# Designing an antibody against outer dynein arm docking complex subunit 4

Target sequence: MSDPEGETLRSTFPSYMAEGERLYLCGEFSKAAQSFSNALYLQDGDKNCLVARSKCFLKMGDLERSLKDAEASLQSDPAFCKVIA

Starting Fv, numbered sequentially along each chain: VH: EVQLQESGPSLVKPSQTLSLTCSVTGDSVTSQAWSWIRKFPGNKLEYMGYISSTGSTDYHPSLKSRISITRDTSKNQHYLQLSSVTTEDTATYYCANRPGEYWGEGTLVTVSA VL: DIVLTQSPATLSVTPGDSVSLSCRASQSVDIFLHWYQQKSHESPRLLIKYINTLDSGIPSRFSGSGSGTDFTLSINSVETEDFGMYFCQQLQNSPYTFGGGTKLEIK

In silico complex, binder last:
């Protein structure tokens, strides 16, 4: 039998990302940030999610948390930078 | 298999800084988020904070002015520093991964004059 | 902060009894509710993650249920090794918080 936690994480992470993006487009920035936080709990350090949540905090005027997430996104993916090049 | 072990002093005087080390084996300290939790007398658990795989930290708001969680990737360790301790900081301190799947044995720290 | 209220504070039972432990959250915690067991002089042990998923190696007599703000840990036919403290934890909102615990003790 496959790993139930692994299957849950794979199916739930994209759903939280999609819901966060939908909420962001609706102007619900606090709720969007929470959905992205749920996604980050499931996949710690995800670059795209950190960028998305940083944008939410920026829209909310929370410059400290916005910068913190933006800086974290720059650290999260050294291996992907290699692959992209 | 992941194993965690806390180390540090068992007695700290008021106003000093409590410093604890968590040694991680079986996984890299950069592979996931790692947390500190403490248990007060009376069986109350408090989640103190964590350091993410990217090195970003999140701290309990009541501790934010006194807490620092850091890591050393070459030693595969993460650390807790809690400054200006009082007797109310007497607790058993645990390190764990953030989901709580792996816990250290815990270390009792007593803050006493 | 999200407050988790566990009840009862103490539950006295005989081995073989089936029990239910309650955890109520002050606001929704989505799926981010875990249950831990802690025996005397031991570290917490993850039992149930994400409301109802047994962690690896946990006996099937343990189960979790609930949603939103109201959650239950059930133990079907308590064994002597099950006595100890039980805590729920929410990981929906920082700061992450634990309930006050339920002590499961022998009658």
């Amino acid at each position: 039998m496959s790993d139930p936690e692994g299957e849950t994480l794979r199916s739930t992470f994209p759903s939280y990302m999609a819901e966060g993006e939908r909420l962001y487009l609706c102007g619900e920035f606090s709720k969007a940030a929470q959905s992205f936080s749920n996604a980050l709990y499931l996949q710690d350090g995800d670059k795209n999610c950190l960028v998305a949540r940083s944008k939410c905090f920026l829209k909310m005027g929370d410059l400290e948390r916005s910068l913190k997430d933006a800086e974290a996104s720059l650290q999260s993916d050294p291996a992907f930078c290699k692959v992209i090049a | 298999e992941v194993q965690l072990q806390e180390s540090g002093p068992s007695l700290v005087k008021p106003s000093q800084t409590l410093s604890l080390t968590c040694s991680v084996t079986g996984d890299s300290v950069t592979s996931q988020a790692w947390s500190w939790i403490r248990k007060f007398p009376g069986n109350k658990l408090e989640y103190m904070g964590y350091i993410s795989s990217t090195g970003s930290t999140d701290y309990h708001p009541s501790l934010k002015s006194r807490i620092s969680i850091t890591r050393d990737t070459s030693k595969n360790q993460h650390y807790l520093q809690l400054s200006s301790v009082t007797t109310e900081d007497t607790a058993t301190y645990y390190c764990a991964n953030r989901p709580g799947e792996y816990w250290g044995e815990g270390t009792l720290v007593t803050v006493s004059a | 902060d999200i407050v988790l209220t566990q009840s009862p504070a103490t539950l006295s039972v005989t081995p073989g009894d089936s029990v239910s432990l309650s955890c109520r959250a002050s606001q929704s915690v989505d799926i981010f509710l875990h249950w831990y067991q802690q025996k005397s002089h031991e570290s917490p042990r993850l039992l149930i993650k994400y409301i109802n998923t047994l962690d690896s190696g946990i006996p099937s007599r343990f189960s979790g249920s609930g949603s939103g703000t109201d959650f239950t840990l059930s133990i079907n036919s308590v064994e002597t090794e099950d006595f100890g403290m039980y805590f729920c934890q929410q990981l929906q909102n920082s700061p992450y918080t634990f309930g006050g615990g339920t002590k499961l003790e022998i009658k």

All structures here are computed rather than measured, so every effect on binding is a prediction.

## Around target Asp44 and Tyr41

Q: What follows from changing heavy Ser53 to Tyr, light Phe32 to Met and light Tyr96 to Phe?

A: The complex is predicted to be greatly destabilized. Originally, Ser53 hydrogen-bonds to target Asp44, Phe32 nestles among target Tyr16, Asn38, Tyr41 and Leu42, and Tyr96 grazes target Tyr41. The variant cannot be placed reliably, and the substitutions share the blame. The starting Fv remains the working design.

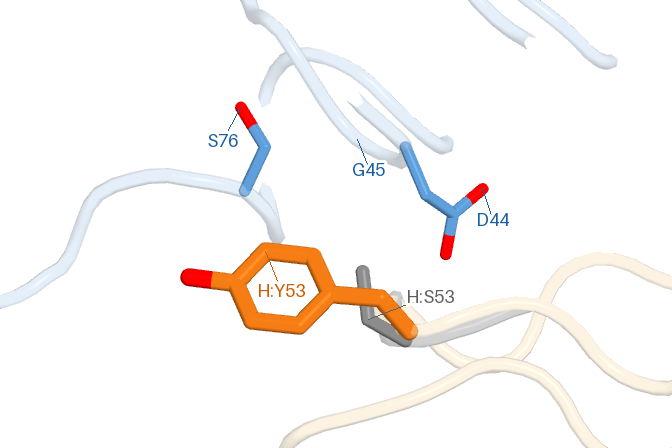
Heavy Ser53 to Tyr is overlaid on the earlier pose near target Asp44, Gly45 and Ser76, with the old side chain gray, the new orange and the target blue. Dashes in these pictures mark polar contacts in a single prediction; the discussion ignores those that don't recur across predictions.

Q: How does light Phe32 to Leu fare alone?

A: It is predicted to diminish binding sharply, and no dependable pose emerges. Leucine is hydrophobic too, but probably cannot replace the flat ring reaching from target Tyr16 to Tyr41.

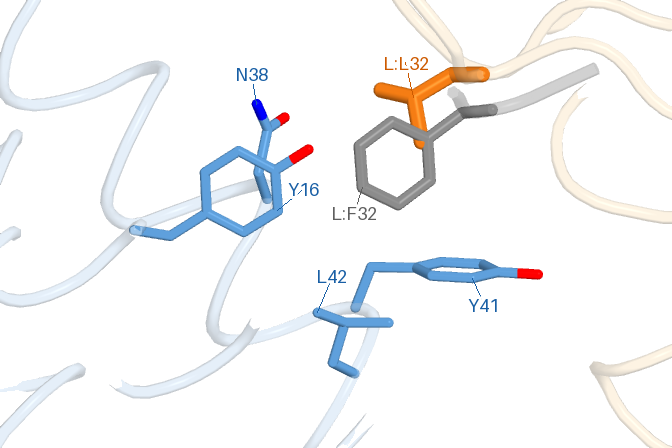
Light Phe32 to Leu, overlaid on the earlier pose beside target Tyr16, Asn38, Tyr41 and Leu42.

Q: What about heavy Arg98 to Asn?

A: This is predicted to destabilize the complex severely. In CDR-H3, Arg98 forms a salt bridge with target Asp44, hydrogen-bonds to the backbone of target Leu40 and Tyr41, and leans against Tyr41. Asparagine presumably lacks the reach and charge, though the variant's placement is uncertain.

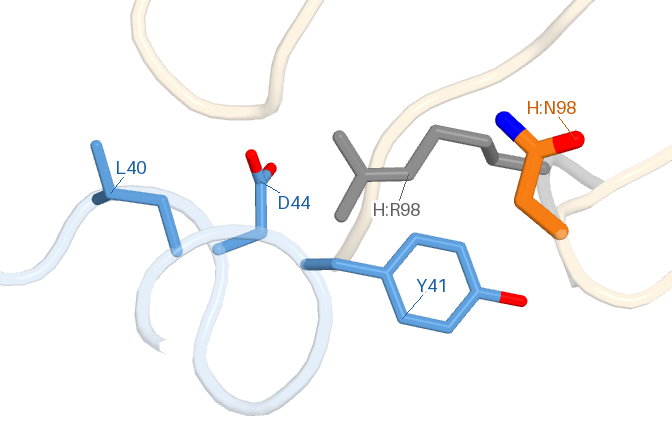
Heavy Arg98 to Asn, overlaid on the earlier pose beside target Leu40, Tyr41 and Asp44.

## Near target Ala72

Q: What does heavy Thr54 to Val do?

A: It is predicted to boost binding and enters the working design. This CDR-H2 residue keeps touching target Ala72 and Ser76 while trading Gln75 for Gly45. Swapping a hydroxyl for a methyl at similar size likely suits the small, nonpolar neighbors.

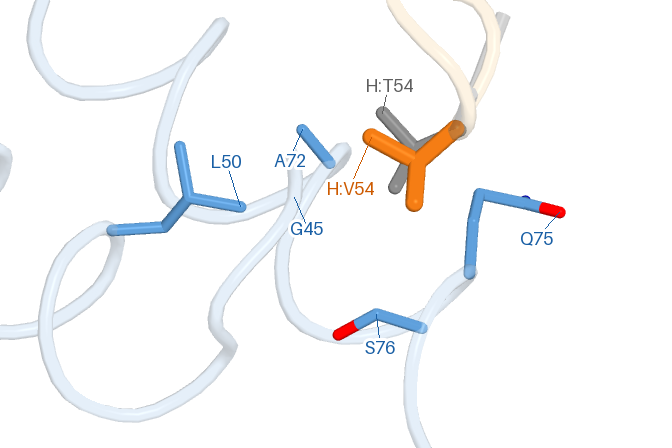
Heavy Thr54 to Val among target Gly45, Leu50, Ala72, Gln75 and Ser76.

## The patch from target Tyr16 to Leu42

Q: The next round combines heavy Arg98 to Gly, light Ile31 to Leu and light Tyr50 to Arg. What happens?

A: Predicted binding is greatly diminished, with no trustworthy pose. Glycine removes the Arg98 side chain, arginine displaces a CDR-L2 ring resting against target Tyr41 and Leu42, and Ile31 only brushes target Tyr16 to begin with. Round 3 suggests that losing Arg98 could suffice.

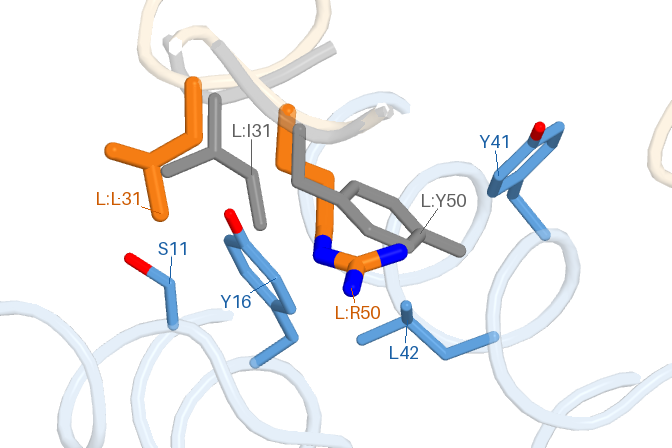
Light Tyr50 to Arg and Ile31 to Leu, overlaid on the earlier pose near target Ser11, Tyr16, Tyr41 and Leu42.

Q: And heavy Arg98 to Phe?

A: Strong destabilization is predicted, again without a reliable placement. A ring offers bulk but can neither pair with target Asp44 nor donate hydrogen bonds to the nearby backbone, so size alone seems insufficient.

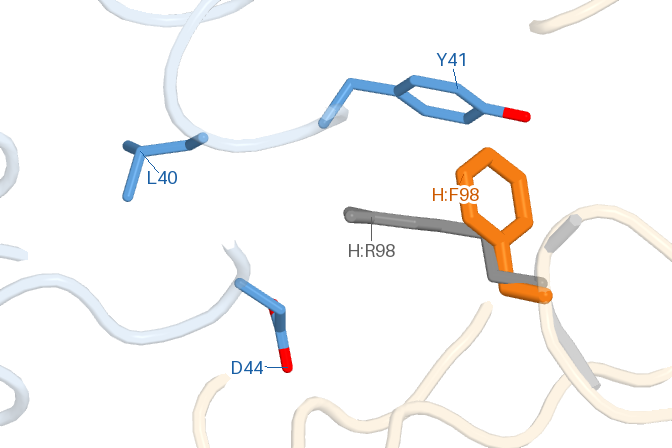
Heavy Arg98 to Phe, overlaid on the earlier pose beside target Leu40, Tyr41 and Asp44.

Q: What if light Phe32 to Leu accompanies light Leu91 to Val and Tyr96 to Arg?

A: Together they are predicted to diminish binding. The antibody repositions, and Leu32 only skims target Tyr16 and Leu42. Val91 retains contact with target Tyr41, while Arg96 meets that ring and hydrogen-bonds to target Asn38. This apparently cannot offset the weaker packing at position 32.

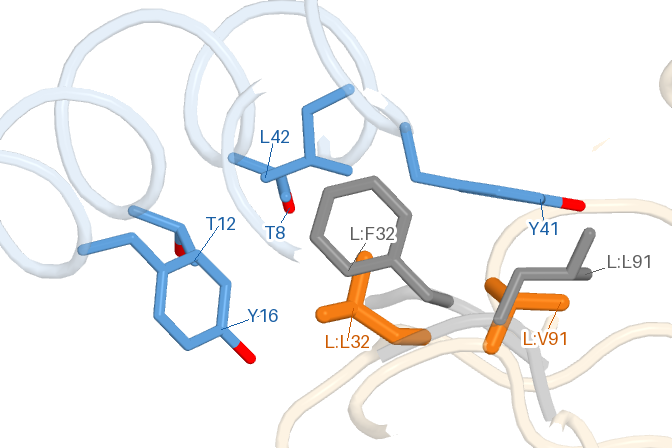
Light Phe32 to Leu and Leu91 to Val near target Thr8, Thr12, Tyr16, Tyr41 and Leu42, with the old binder overlaid on the new pose.

Q: How does light Phe32 to Tyr compare?

A: It is predicted to destabilize the complex markedly. The antibody moves, the ring retains only target Leu42, and light Asp30 loses its hydrogen bond to target Tyr16. The site may have no room for an added hydroxyl.

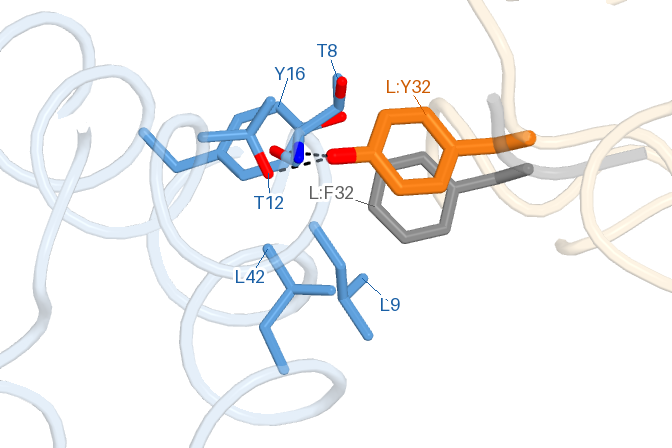
Light Phe32 to Tyr near target Thr8, Leu9, Thr12, Tyr16 and Leu42, with the old binder overlaid on the new pose.

Q: What comes of heavy Ser53 to Phe, heavy Pro99 to Tyr and light Tyr50 to Arg?

A: The trio is predicted to diminish binding steeply. Phe53 touches target Asp44 and Gly45 without serine's hydrogen bonds. Tyr99 gains a bond to the target Tyr41 backbone and reaches target Lys82 and Ile84, while Arg50 leaves target Tyr41 and Leu42 for the Ala85 backbone. Heavy Arg98 also loses its bonds to the target backbone, so the new contacts seem a poor exchange.

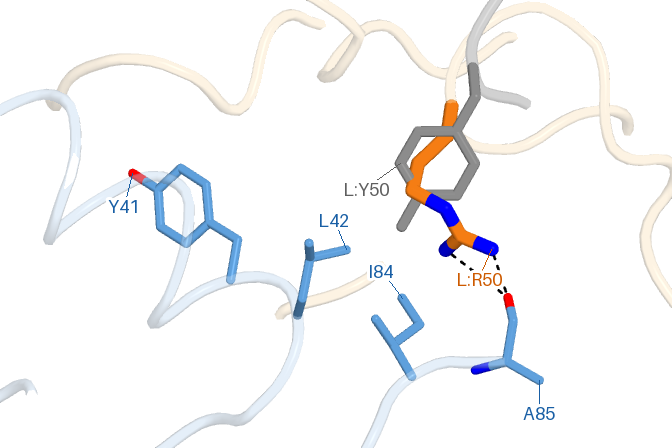
Light Tyr50 to Arg near target Tyr41, Leu42, Ile84 and Ala85.

## Along the helix bearing target Lys68

Q: What is the effect of heavy Thr57 to Trp?

A: It is predicted to stabilize the complex, and the working design adopts it. Thr57 hydrogen-bonds through its backbone to target Lys68, whereas Trp57 spreads over target Glu64, Arg65 and Lys68. Their long side chains plausibly give the broad ring a surface to lie on. The antibody also resettles, pairing heavy Asp58 with target Arg65.

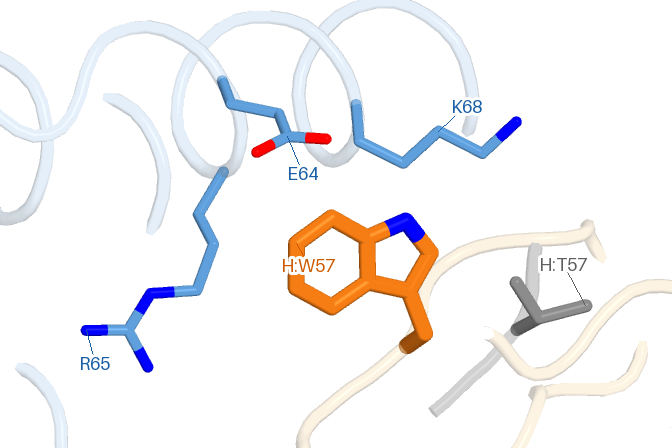
Heavy Thr57 to Trp beside target Glu64, Arg65 and Lys68.

Q: What about heavy Trp57 to Thr, with heavy Pro99 to Ile and light Asp55 to Gln?

A: This is predicted to diminish binding. Thr57 regains the bond to target Lys68 but gives up the ring's coverage, a likely cost given round 10. Ile99 touches target Tyr41 more than proline does, and neither residue at light 55 holds a lasting contact.

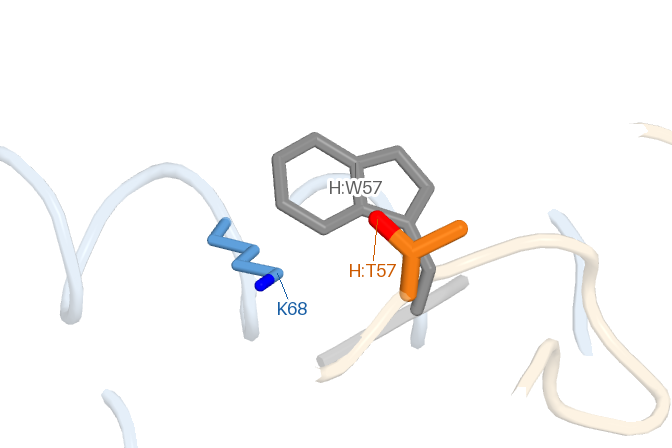
Heavy Trp57 to Thr beside target Lys68, with the old binder overlaid on the new pose.

Q: How do heavy Val54 to Leu, light Asp30 to Ala and light Tyr50 to Arg perform?

A: They are predicted to destabilize the complex greatly. In an altered pose, Leu54 exchanges target Ala72 for Lys47, and Ala30 cannot hydrogen-bond to target Tyr16. Arg50 merely grazes target Tyr41, where tyrosine spans target Glu5, Leu9, Tyr41 and Leu42. Any of these could contribute.

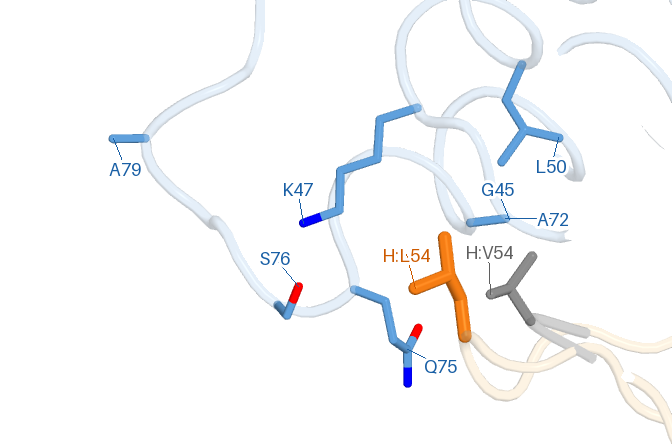
Heavy Val54 to Leu among target Gly45, Lys47, Leu50, Ala72, Gln75, Ser76 and Ala79.

## From target Gln34 to Leu42

Q: What happens with light Phe32 to Leu, Thr53 to Ser and Leu91 to Ile?

A: Diminished binding is predicted. Leu32 again makes only glancing contact with target Tyr16 and Leu42, and light Asp30 and His34 lose their hydrogen bonds to target Tyr16 and Tyr41, respectively. Ile91 still meets Tyr41, while light 53 stays peripheral. The missing ring is the likeliest cause.

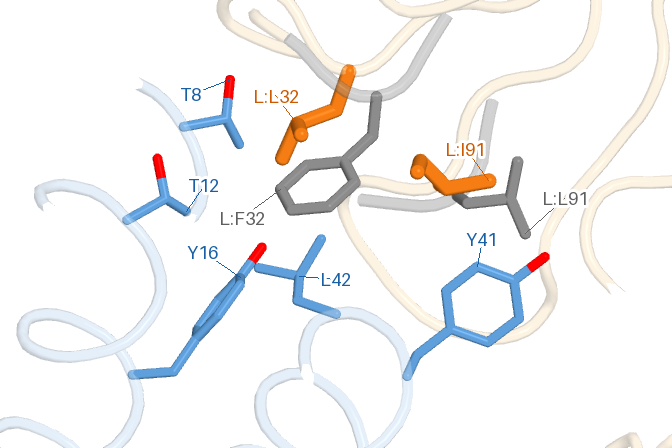
Light Phe32 to Leu and Leu91 to Ile near target Thr8, Thr12, Tyr16, Tyr41 and Leu42, with the old binder overlaid on the new pose.

Q: And heavy Val54 to Gln, light Tyr50 to Lys and light Ser94 to Leu?

A: The set is predicted to diminish binding substantially. Gln54 abandons target Gly45, Ala72 and Gln75 for Ser76, Lys50 scarcely reaches target Leu42, and Leu94 loses serine's backbone hydrogen bond to target Gln34. With contacts thinning at each site, no single cause stands out.

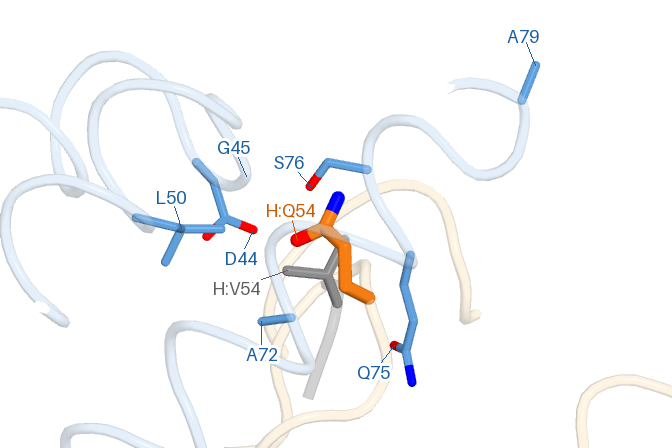
Heavy Val54 to Gln among target Asp44, Gly45, Leu50, Ala72, Gln75, Ser76 and Ala79.

Q: What does light Asn93 to Leu do alone?

A: It is predicted to destabilize the complex. Asn93, in CDR-L3, rests against target Gln34, which leucine only brushes, and light Tyr96 loses its hydrogen bond to that glutamine. Looser contact here may be the cost in this setting.

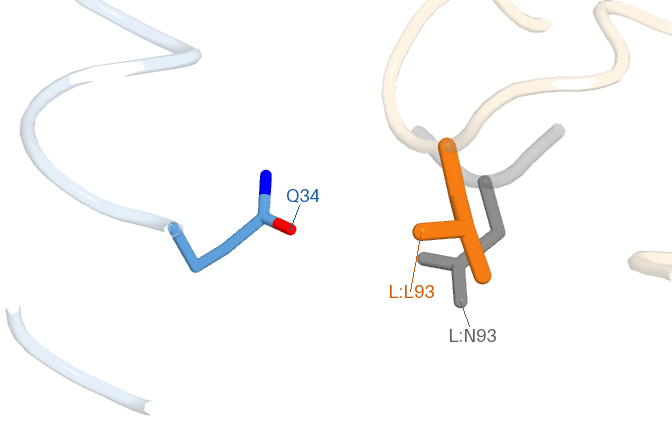
Light Asn93 to Leu beside target Gln34, with the old binder overlaid on the new pose.

Q: What if light Asn93 to Leu joins heavy Pro99 to Lys and light Leu91 to Val?

A: The combination is predicted to boost binding and becomes the working design. Where proline grazes target Tyr41, Lys99 lies against it and hydrogen-bonds to the target Leu42 backbone. Val91 keeps touching Tyr41, and Leu93 remains marginal at target Gln34. Lysine's reach is a plausible explanation, but it is never tested alone.

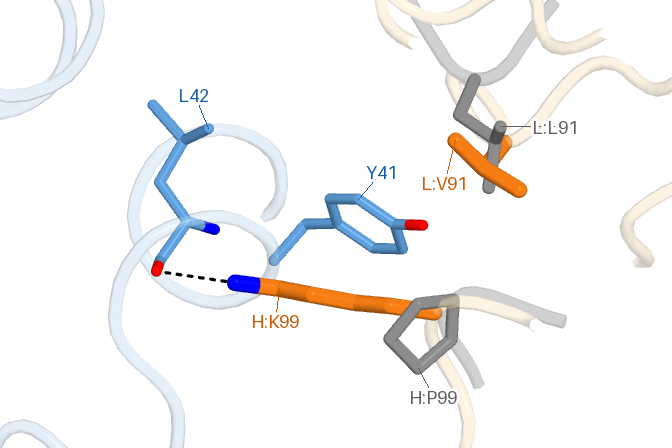
Heavy Pro99 to Lys and light Leu91 to Val beside target Tyr41 and Leu42.

## The whole interface

The best design overall carries heavy Val54, Trp57 and Lys99 with light Val91 and Leu93. It is predicted to bind far better than the starting Fv, with a confidently modeled interface.

Final sequence: VH: EVQLQESGPSLVKPSQTLSLTCSVTGDSVTSQAWSWIRKFPGNKLEYMGYISSVGSWDYHPSLKSRISITRDTSKNQHYLQLSSVTTEDTATYYCANRKGEYWGEGTLVTVSA VL: DIVLTQSPATLSVTPGDSVSLSCRASQSVDIFLHWYQQKSHESPRLLIKYINTLDSGIPSRFSGSGSGTDFTLSINSVETEDFGMYFCQQVQLSPYTFGGGTKLEIK

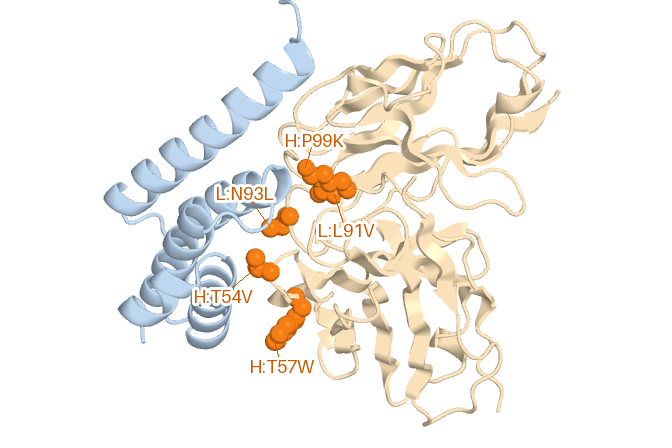
The final complex, with the target pale blue, the binder pale orange and side chains that differ from the start as orange spheres.

The predictions favor surrounding target Tyr41 and Leu42 with light Phe32 and Tyr50, while heavy Arg98 supplies a long, positive side chain for target Asp44 and the neighboring backbone. They also favor compact, nonpolar valine at heavy 54 near target Ala72, and a broad tryptophan at heavy 57 against target Lys68. Heavy Lys99 is favored in combination with light Val91 and Leu93.

Above all, they argue against replacing heavy Arg98 or light Phe32, even with another aromatic residue. Evidence from combined substitutions adds caution about rings at heavy 53, longer side chains at heavy 54, positive charges at light 50, and removing light Asp30's hydrogen bond to target Tyr16.